The target was a bacterial MqsR family toxin from a type II toxin-antitoxin system.

Target sequence: MEKRKPHYGLDALKMLLLHESTRIVTRSGRLGAAMLGYFDDEAMVSRVIRLVPREFYKSMTTYGNSRIWQDVYRTKDGNVGIYVKLQKSLDGKGVIISFKPLDEEVV

Starting antibody Fv, with heavy (H:) and light (L:) chains each numbered sequentially: VH: QVQLVQSGAEVKKPGSSVKVSCKASGGTSSIYVISWVRQAPGQGLEWMGGIVPILGITNYAQKFQGRVTITADESTSTAYMELSSLRSEDTAVYYCARVNPIGSPGRGNYWGRGTLVTVSS VL: DIQMTQSPSTLSASVGDRVTITCRASEGDLDYVAWYQQKPGKAPKLLIYKVSNLQSGVPSRFSGSRSGTEFTLTISSLQPDDFATYYCQQEGVLLWTFGGGTKVEIK

Predicted structure:
């Protein structure tokens, strides 16, 4: 399922991601970020902190679970587009699910 | 290698307000927290509140809620703490501290030298 | 709100003594407890972060540990430079709580 409104407050997610005790970064998130030159959680979080609401693209559910929403943002670093997918975990942590190159140029 | 320079000592009358500044110099990250901590003569450390400047998000200790305002100006690398409705028990040294919230907390822990605020009639 | 109850408030010791200072948290599961040293007229100096990690430049005679909700700063062999006041601190992003302090005095 998809919707055109964020499921999570962006500033709330950012606050959770700031501290290691409330942050999760998935292995796929780290892999995609490394392709973009973001080699640690500090670099990834520093970029996510700069997301703005107008960069929101969509919210979507996972294929296997329609109760868990994930918010997708599309942003850029210079001319390189970045796809960022964020979620809250069940125990209330901020999660970077995806951090990877966009296939098309971002405006 | 970050240095925090605080504004000078102040003498204030009860009922007035004080605004203490904290300017960072040296190499800096855009992601940091500024906390304000005070210490009355002969007393312990007391956290007042803090700000995440890039987000503009503040939080205040319950004791100071409604009397304290913390702001930051990123263009000058300066944070401010304003305490209103001053009383004699607000006489203290006021410290600012700068912390890196994301990485290793130990690497980004810097303190100003403190600002003495004396409240007397 | 987390409370940090620090003891003792004052401790008399001689050079060479093993010194132990404790903080008890009102809530469990704290991983972000720090210890500070403060000398008269000076700002606090970070000694220990994340319960047991030694700050760079801090002598190895300082150590931190925990048992449940009780956190301990240990100085294995007190030196003249160690006569100071010590504070424990629980650290969140935008919520700090200090213990009441322990003044370590020469016996």
């Amino acid at each position: 399922m998809e919707k055109r409104k964020p499921h999570y407050g962006l500033d709330a997610l950012k606050m959770l991601l700031l501290h290691e005790s409330t942050r999760i970064v998935t292995r796929s998130g780290r892999l995609g970020a490394a392709m973009l030159g973001y080699f640690d959680d500090e670099a990834m979080v520093s970029r996510v902190i700069r997301l703005v609401p107008r960069e929101f693209y969509k919210s979507m559910t996972t294929y296997g679970n329609s109760r868990i929403w994930q918010d997708v943002y599309r942003t850029k670093d210079g001319n390189v587009g970045i796809y960022v997918k964020l979620q809250k975990s069940l125990d209330g942590k901020g999660v970077i699910i995806s951090f990877k190159p966009l296939d098309e140029e971002v405006v | 290698q970050v240095q925090l320079v605080q504004s000078g000592a102040e003498v204030k009358k009860p009922g007035s307000s004080v605004k203490v500044s904290c300017k960072a110099s040296g190499g800096t990250s855009s992601i940091y927290v500024i906390s304000w901590v005070r210490q009355a003569p002969g007393q312990g450390l007391e956290w007042m509140g803090g700000i995440v400047p890039i987000l503009g998000i503040t939080n205040y200790a319950q004791k100071f809620q409604g009397r304290v305002t913390i702001t930051a100006d990123e263009s000058t690398s300066t944070a401010y703490m304003e305490l209103s409705s001053l009383r004699s028990e607000d006489t203290a040294v006021y410290y600012c501290a700068r912390v890196n919230p994301i990485g290793s907390p130990g690497r980004g822990n810097y303190w100003g030298r403190g600002t003495l605020v004396t409240v007397s009639s | 709100d987390i409370q940090m109850t620090q003891s003792p408030s004052t401790l008399s010791a001689s050079v060479g003594d093993r010194v132990t200072i404790t903080c008890r948290a009102s809530e469990g599961d704290l991983d972000y407890v720090a210890w500070y040293q403060q000398k008269p007229g000076k700002a606090p100096k970070l000694l220990i972060y994340k319960v047991s990690n030694l700050q760079s430049g801090v002598p190895s005679r300082f150590s931190g540990s925990r048992s449940g909700t009780e956190f301990t700063l240990t100085i294995s062999s007190l030196q003249p430079d160690d006569f100071a006041t010590y504070y424990c601190q629980q650290e969140g992003v935008l919520l700090w709580t200090f213990g009441g302090g322990t003044k370590v005095e020469i016996k």

All structures and changes in binding described here were computed, and none was measured.

The first mutant changed H:Ile54 to Leu and L:Val93 to Asn. In the starting design, the initial parent, the isoleucine lay against target Ile49 and the valine against target Met15, Leu18 and His19. Predicted binding was far weaker. No reliable complex emerged, and one possible cause was a polar amide facing a largely nonpolar patch.

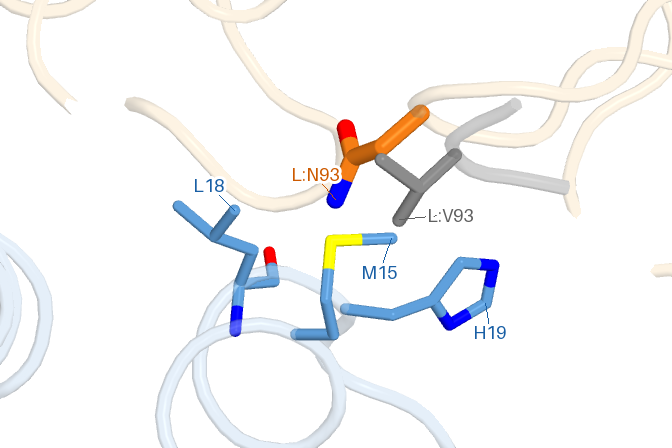
L:Val93 to Asn, with the old side chain gray, the new one orange, and target Met15, Leu18 and His19 blue. Throughout, dashed lines are the polar contacts of just the one model drawn; the text follows the consensus of the predictions, so the two can differ.

The second mutant combined H:Leu55 to Arg, H:Pro101 to Asn and H:Ile102 to Ala. On the target, the leucine had touched Lys14, Met15 and Ile49, the proline Leu18, and the isoleucine Leu18, Glu42 and Val45. It was predicted to bind much worse. Its placement was uncertain, plausibly because so much hydrophobic contact had been removed.

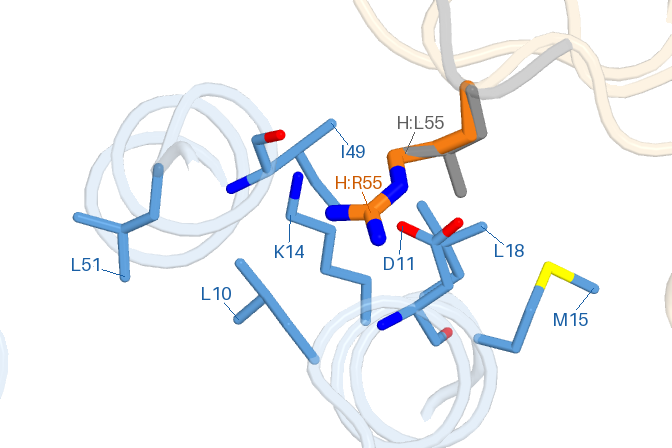
H:Leu55 to Arg, overlaid on the parent's pose near target Lys14, Met15 and Ile49.

Next came H:Ser30 to Val, H:Ile102 to Phe and H:Gly103 to Ala. The serine had hydrogen-bonded to target Arg50, while the glycine grazed target Glu42 beside the isoleucine. This was a far poorer predicted binder, without a dependable pose. The ring may have been too bulky, although the other swaps could also have contributed.

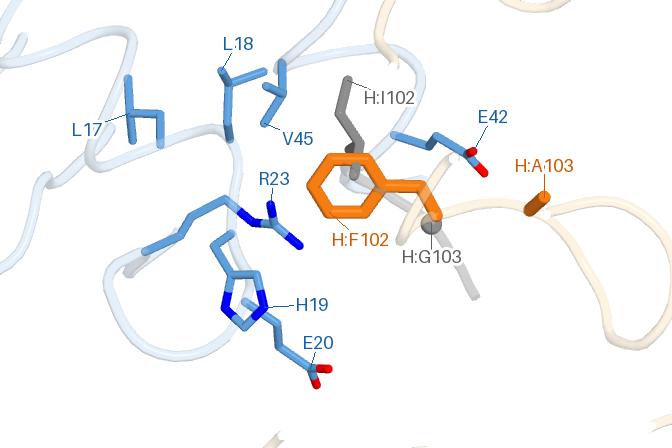
H:Ile102 to Phe and H:Gly103 to Ala, overlaid on the parent's pose near target Leu18, Glu42 and Val45.

Another mutant joined H:Leu55 to Arg with H:Pro101 to Val and L:Glu91 to Arg. The first two sites had covered target Lys14, Met15, Leu18 and Ile49, and the glutamate had brushed target His19. Predicted binding fell sharply, and no trustworthy contacts could be assigned. An arginine beside target Lys14 may have introduced charge repulsion.

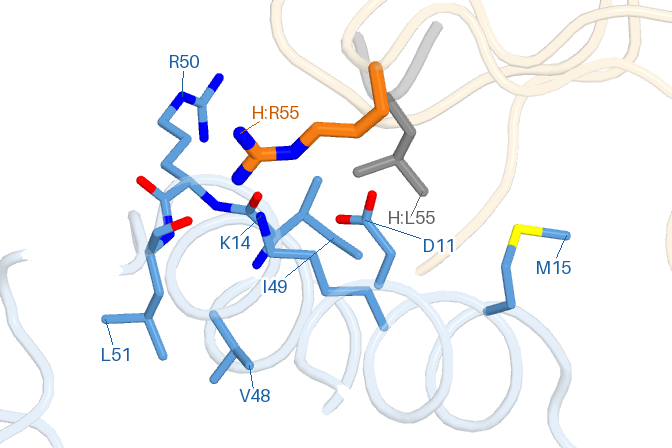
H:Leu55 to Arg, superposed on the parent's pose near target Asp11, Lys14, Met15 and Ile49.

Swapping H:Leu55 to Phe and H:Arg107 to Asn altered the contact with target Lys14, Met15 and Ile49 and a salt bridge to target Glu42. The mutant was predicted to bind far worse. Without a credible pose, crowding by the ring could not be distinguished from loss of the charge.

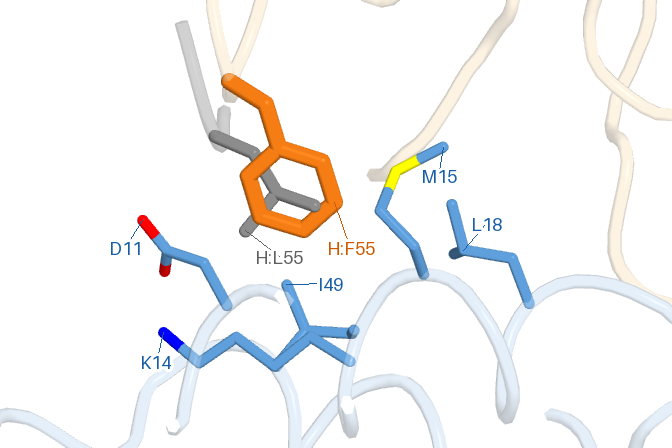
H:Leu55 to Phe beside target Lys14, Met15, Leu18 and Ile49.

The sixth mutant carried H:Asn100 to Tyr, H:Gly103 to Ala and L:Val93 to Ile. The asparagine had hydrogen-bonded to target Glu42, near the glycine, and the valine had met target Met15, Leu18 and His19. Predicted binding was much weaker and the complex ill defined. Added bulk around Glu42 was one possible explanation.

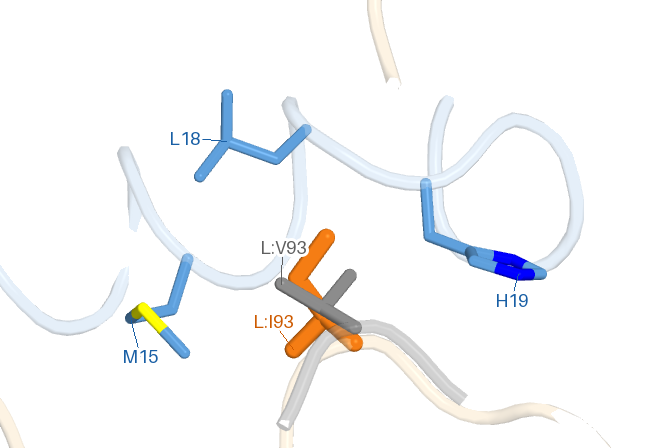
L:Val93 to Ile beside target Met15, Leu18 and His19.

H:Ile31 to Ser was paired with H:Arg107 to His, replacing a side chain resting on target Ser46 and Ile49 and the charged partner of target Glu42. The pair made a much poorer predicted binder that could not be placed reliably. Serine offers little nonpolar surface and histidine is mostly neutral, so both contacts may have suffered.

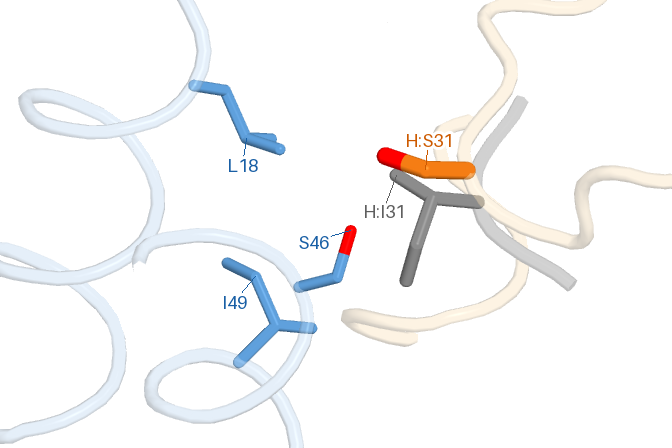
H:Ile31 to Ser, overlaid on the parent's pose near target Leu18, Ser46 and Ile49.

The eighth mutant changed H:Ile102 to Leu and H:Gly103 to Lys. The isoleucine had sat against target Leu18, Glu42 and Val45, while the glycine scarcely reached Glu42. It was predicted to bind better and became the parent. Leucine kept the same partners, and lysine lay along Glu42 and formed a salt bridge with it, although H:Asn100 lost its hydrogen bond there. The new charge pair probably helped, but neither swap was tested alone.

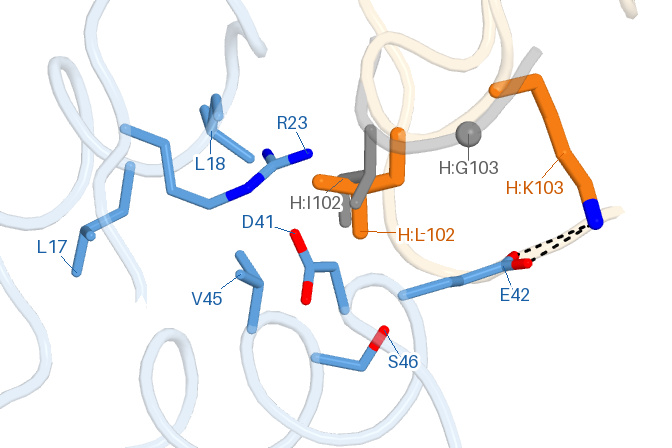
H:Ile102 to Leu and H:Gly103 to Lys beside target Leu18, Glu42 and Val45.

In the light chain, L:Tyr32 to Phe accompanied L:Val93 to Leu. The tyrosine had contacted target His19 and Ser21 and hydrogen-bonded to Glu20, and the valine had touched target Met15, Leu18 and His19. Predicted binding was stronger, and both swaps were carried forward. Phenylalanine lay across His19, Glu20 and Ser21 without the hydrogen bond, leucine retained valine's partners, and H:Val52 lost contact with target Met15. The hydroxyl thus seemed dispensable, and leucine may have filled its site more closely.

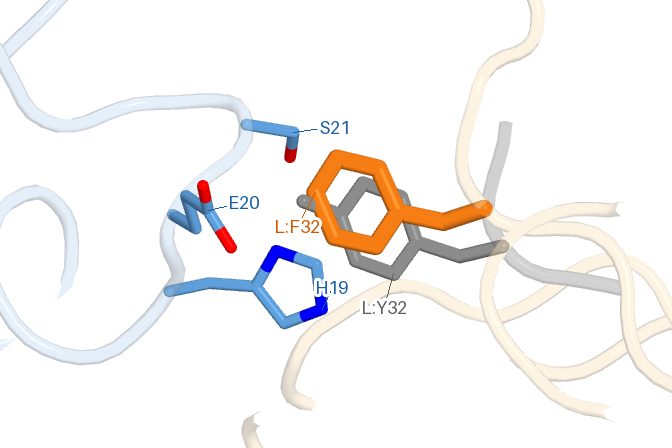
L:Tyr32 to Phe beside target His19, Glu20 and Ser21.

This parent received H:Ser30 to Glu and H:Leu102 to Tyr. The serine now only skimmed target Arg50, whereas the leucine rested on target Leu18, Glu42 and Val45. The result was a far poorer predicted binder with no convincing pose. As with phenylalanine earlier, an aromatic ring may have overfilled the leucine's site.

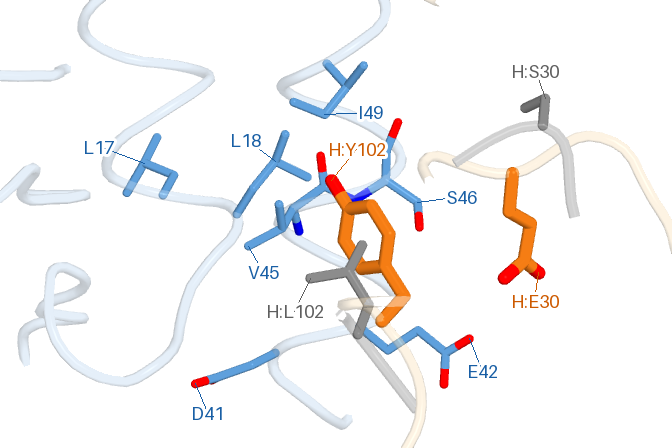
H:Leu102 to Tyr and H:Ser30 to Glu, overlaid on the parent's pose near target Leu18, Glu42, Val45 and Ile49.

The following mutant made the swaps H:Ile57 to Leu, H:Leu102 to Val and L:Leu93 to Phe. Between them, the old residues had covered target Met15, Leu18, His19, Glu42 and Val45. Predicted binding was far weaker, and the antibody shifted. H:Leu57 had no stable partner, H:Val102 only grazed target Leu18 and Glu20, and L:Phe93 kept Met15 and Leu18 but lost His19. H:Leu55 also moved from target Lys14 and Met15 to Ile49. Since every swap preserved hydrophobicity, shape was the likely problem.

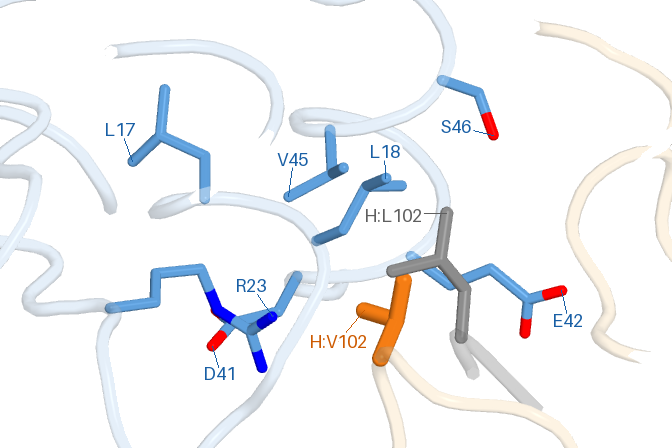
H:Leu102 to Val beside target Leu18, Glu42 and Val45.

The twelfth mutant comprised H:Ser30 to Gln, H:Pro101 to Val and L:Lys50 to His. The old residues had, respectively, brushed target Arg50, rested on Leu18 and formed a salt bridge with Glu20. It was predicted to bind much worse. Glutamine just reached target Glu42 and valine still met Leu18, but histidine made no lasting contact, suggesting that the lost salt bridge mattered.

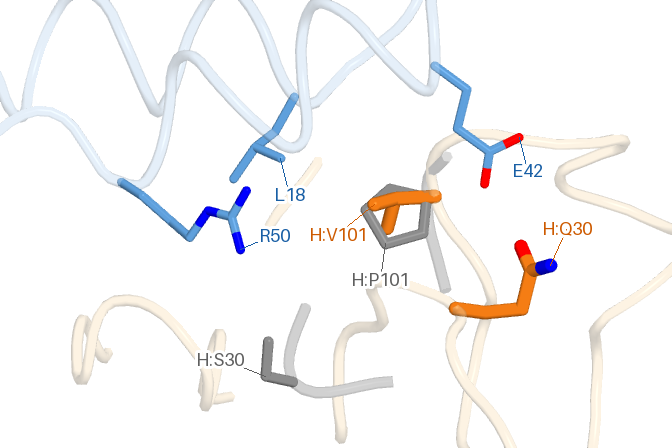
H:Pro101 to Val and H:Ser30 to Gln with target Leu18, Glu42 and Arg50.

H:Ser104 to Thr, H:Arg107 to Lys and L:Glu91 to Pro were then combined. Neither heavy-chain residue held the target steadily in this parent, and the glutamate lightly touched target His19. Predicted binding was about the same. The proline made a backbone hydrogen bond to His19, and H:Pro105 gained contact with target His19 and Glu20. However, H:Leu102 lost target Leu18 and L:Phe32 lost His19, so the changes may have cancelled. The parent was retained.

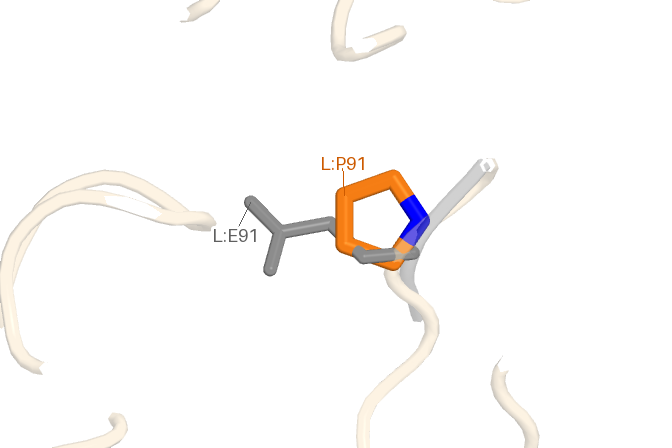
L:Glu91 to Pro, with no target residue near enough to be drawn.

The next swaps were H:Leu55 to Trp, H:Asn100 to Tyr and H:Leu102 to Arg. The first leucine had contacted target Lys14 and Met15, and the second Leu18, Glu42 and Val45, while the asparagine grazed Glu42. Predicted binding weakened greatly, leaving no reliable pose. These larger side chains probably could not be accommodated together.

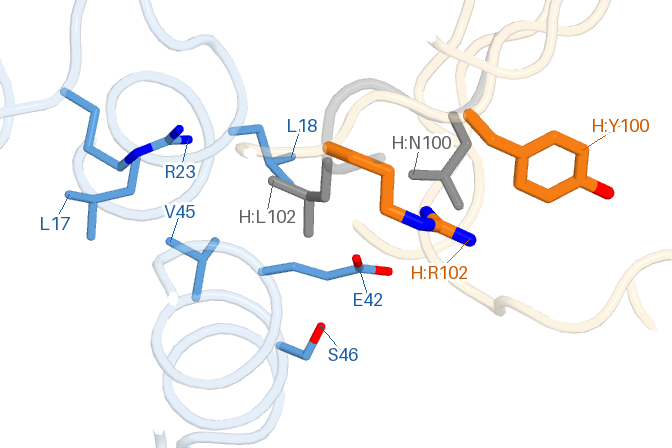
H:Leu102 to Arg and H:Asn100 to Tyr, superposed on the parent's pose near target Leu18, Arg23, Glu42 and Val45.

The fifteenth mutant changed H:Thr58 to Ala, H:Ser104 to Thr and L:Asp31 to Asn, all at positions without persistent target contact. It was a better predicted binder and became the parent. The new residues made no steady contacts either, although H:Val52 regained target Met15. An indirect effect on loop shape was possible, but the contacts did not clearly explain the gain.

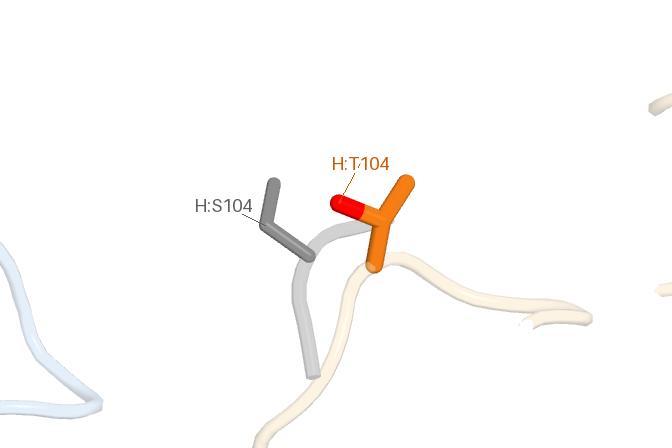
H:Ser104 to Thr, with no target residue close enough to show.

H:Val52 to Gln was tried with H:Ile57 to Leu. Both old residues had touched target Met15, and the isoleucine also reached target Asp11. This mutant was predicted to bind far worse. Glutamine met target Leu18 instead, leucine kept only Met15, and L:Glu91 lost a hydrogen bond to target His19, although H:Leu55 gained Ile49. A looser fit around Met15 may have been responsible.

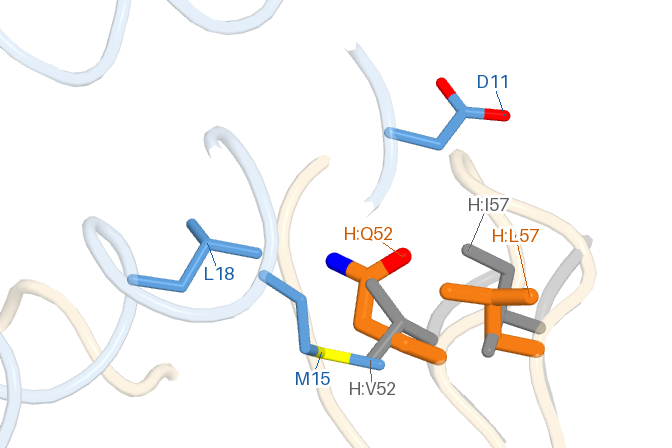
H:Ile57 to Leu and H:Val52 to Gln beside target Asp11, Met15 and Leu18.

The seventeenth mutant paired H:Ser30 to Asn with L:Gly92 to Gln. The serine no longer had a stable partner, and the glycine only brushed target His19. Predicted binding was essentially unchanged, and the parent was kept. Both new residues remained as peripheral as the old ones, which probably explained their tolerance, although L:Glu91 gained packing against His19.

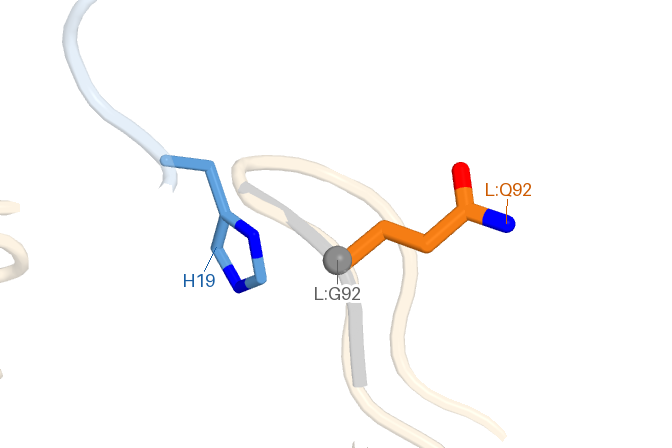
L:Gly92 to Gln beside target His19.

The best design was therefore the fifteenth mutant, which had a confidently modelled interface and was predicted to bind far better than the start. It carried H:Thr58 to Ala, H:Ile102 to Leu, H:Gly103 to Lys, H:Ser104 to Thr, L:Asp31 to Asn, L:Tyr32 to Phe and L:Val93 to Leu.

Final sequence: VH: QVQLVQSGAEVKKPGSSVKVSCKASGGTSSIYVISWVRQAPGQGLEWMGGIVPILGIANYAQKFQGRVTITADESTSTAYMELSSLRSEDTAVYYCARVNPLKTPGRGNYWGRGTLVTVSS VL: DIQMTQSPSTLSASVGDRVTITCRASEGDLNFVAWYQQKPGKAPKLLIYKVSNLQSGVPSRFSGSRSGTEFTLTISSLQPDDFATYYCQQEGLLLWTFGGGTKVEIK

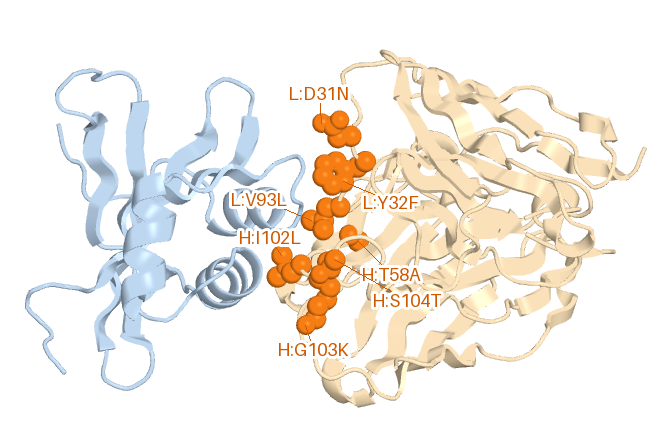
The final complex, with the target pale blue, the binder pale orange and side chains that differ from the start as orange spheres.

Overall, the predictions favored medium-sized aliphatic side chains over the target's helices. H:Leu102 and H:Pro101 covered target Leu18; H:Val52, H:Leu55, H:Ile57, L:Leu93 and L:Leu94 gathered around Met15; and H:Ile31 and H:Ile54 met Ile49. Around this core they favored positive partners for the target's acids, H:Lys103 for Glu42 and L:Lys50 for Glu20. The target loop from His19 to Ser21 suited the aromatic ring of L:Phe32 and a hydrogen bond from L:Glu91.

The predictions disfavored mutants with aromatic, charged or smaller residues in place of H:Leu102, arginine or aromatic rings in place of H:Leu55, or polar residues at the hydrophobic contacts. Because swaps always came in groups, these remained inferences about individual positions. Even exchanges between leucine and isoleucine appeared in both better and poorer predicted binders, suggesting that each site needed the appropriate shape as well as hydrophobicity.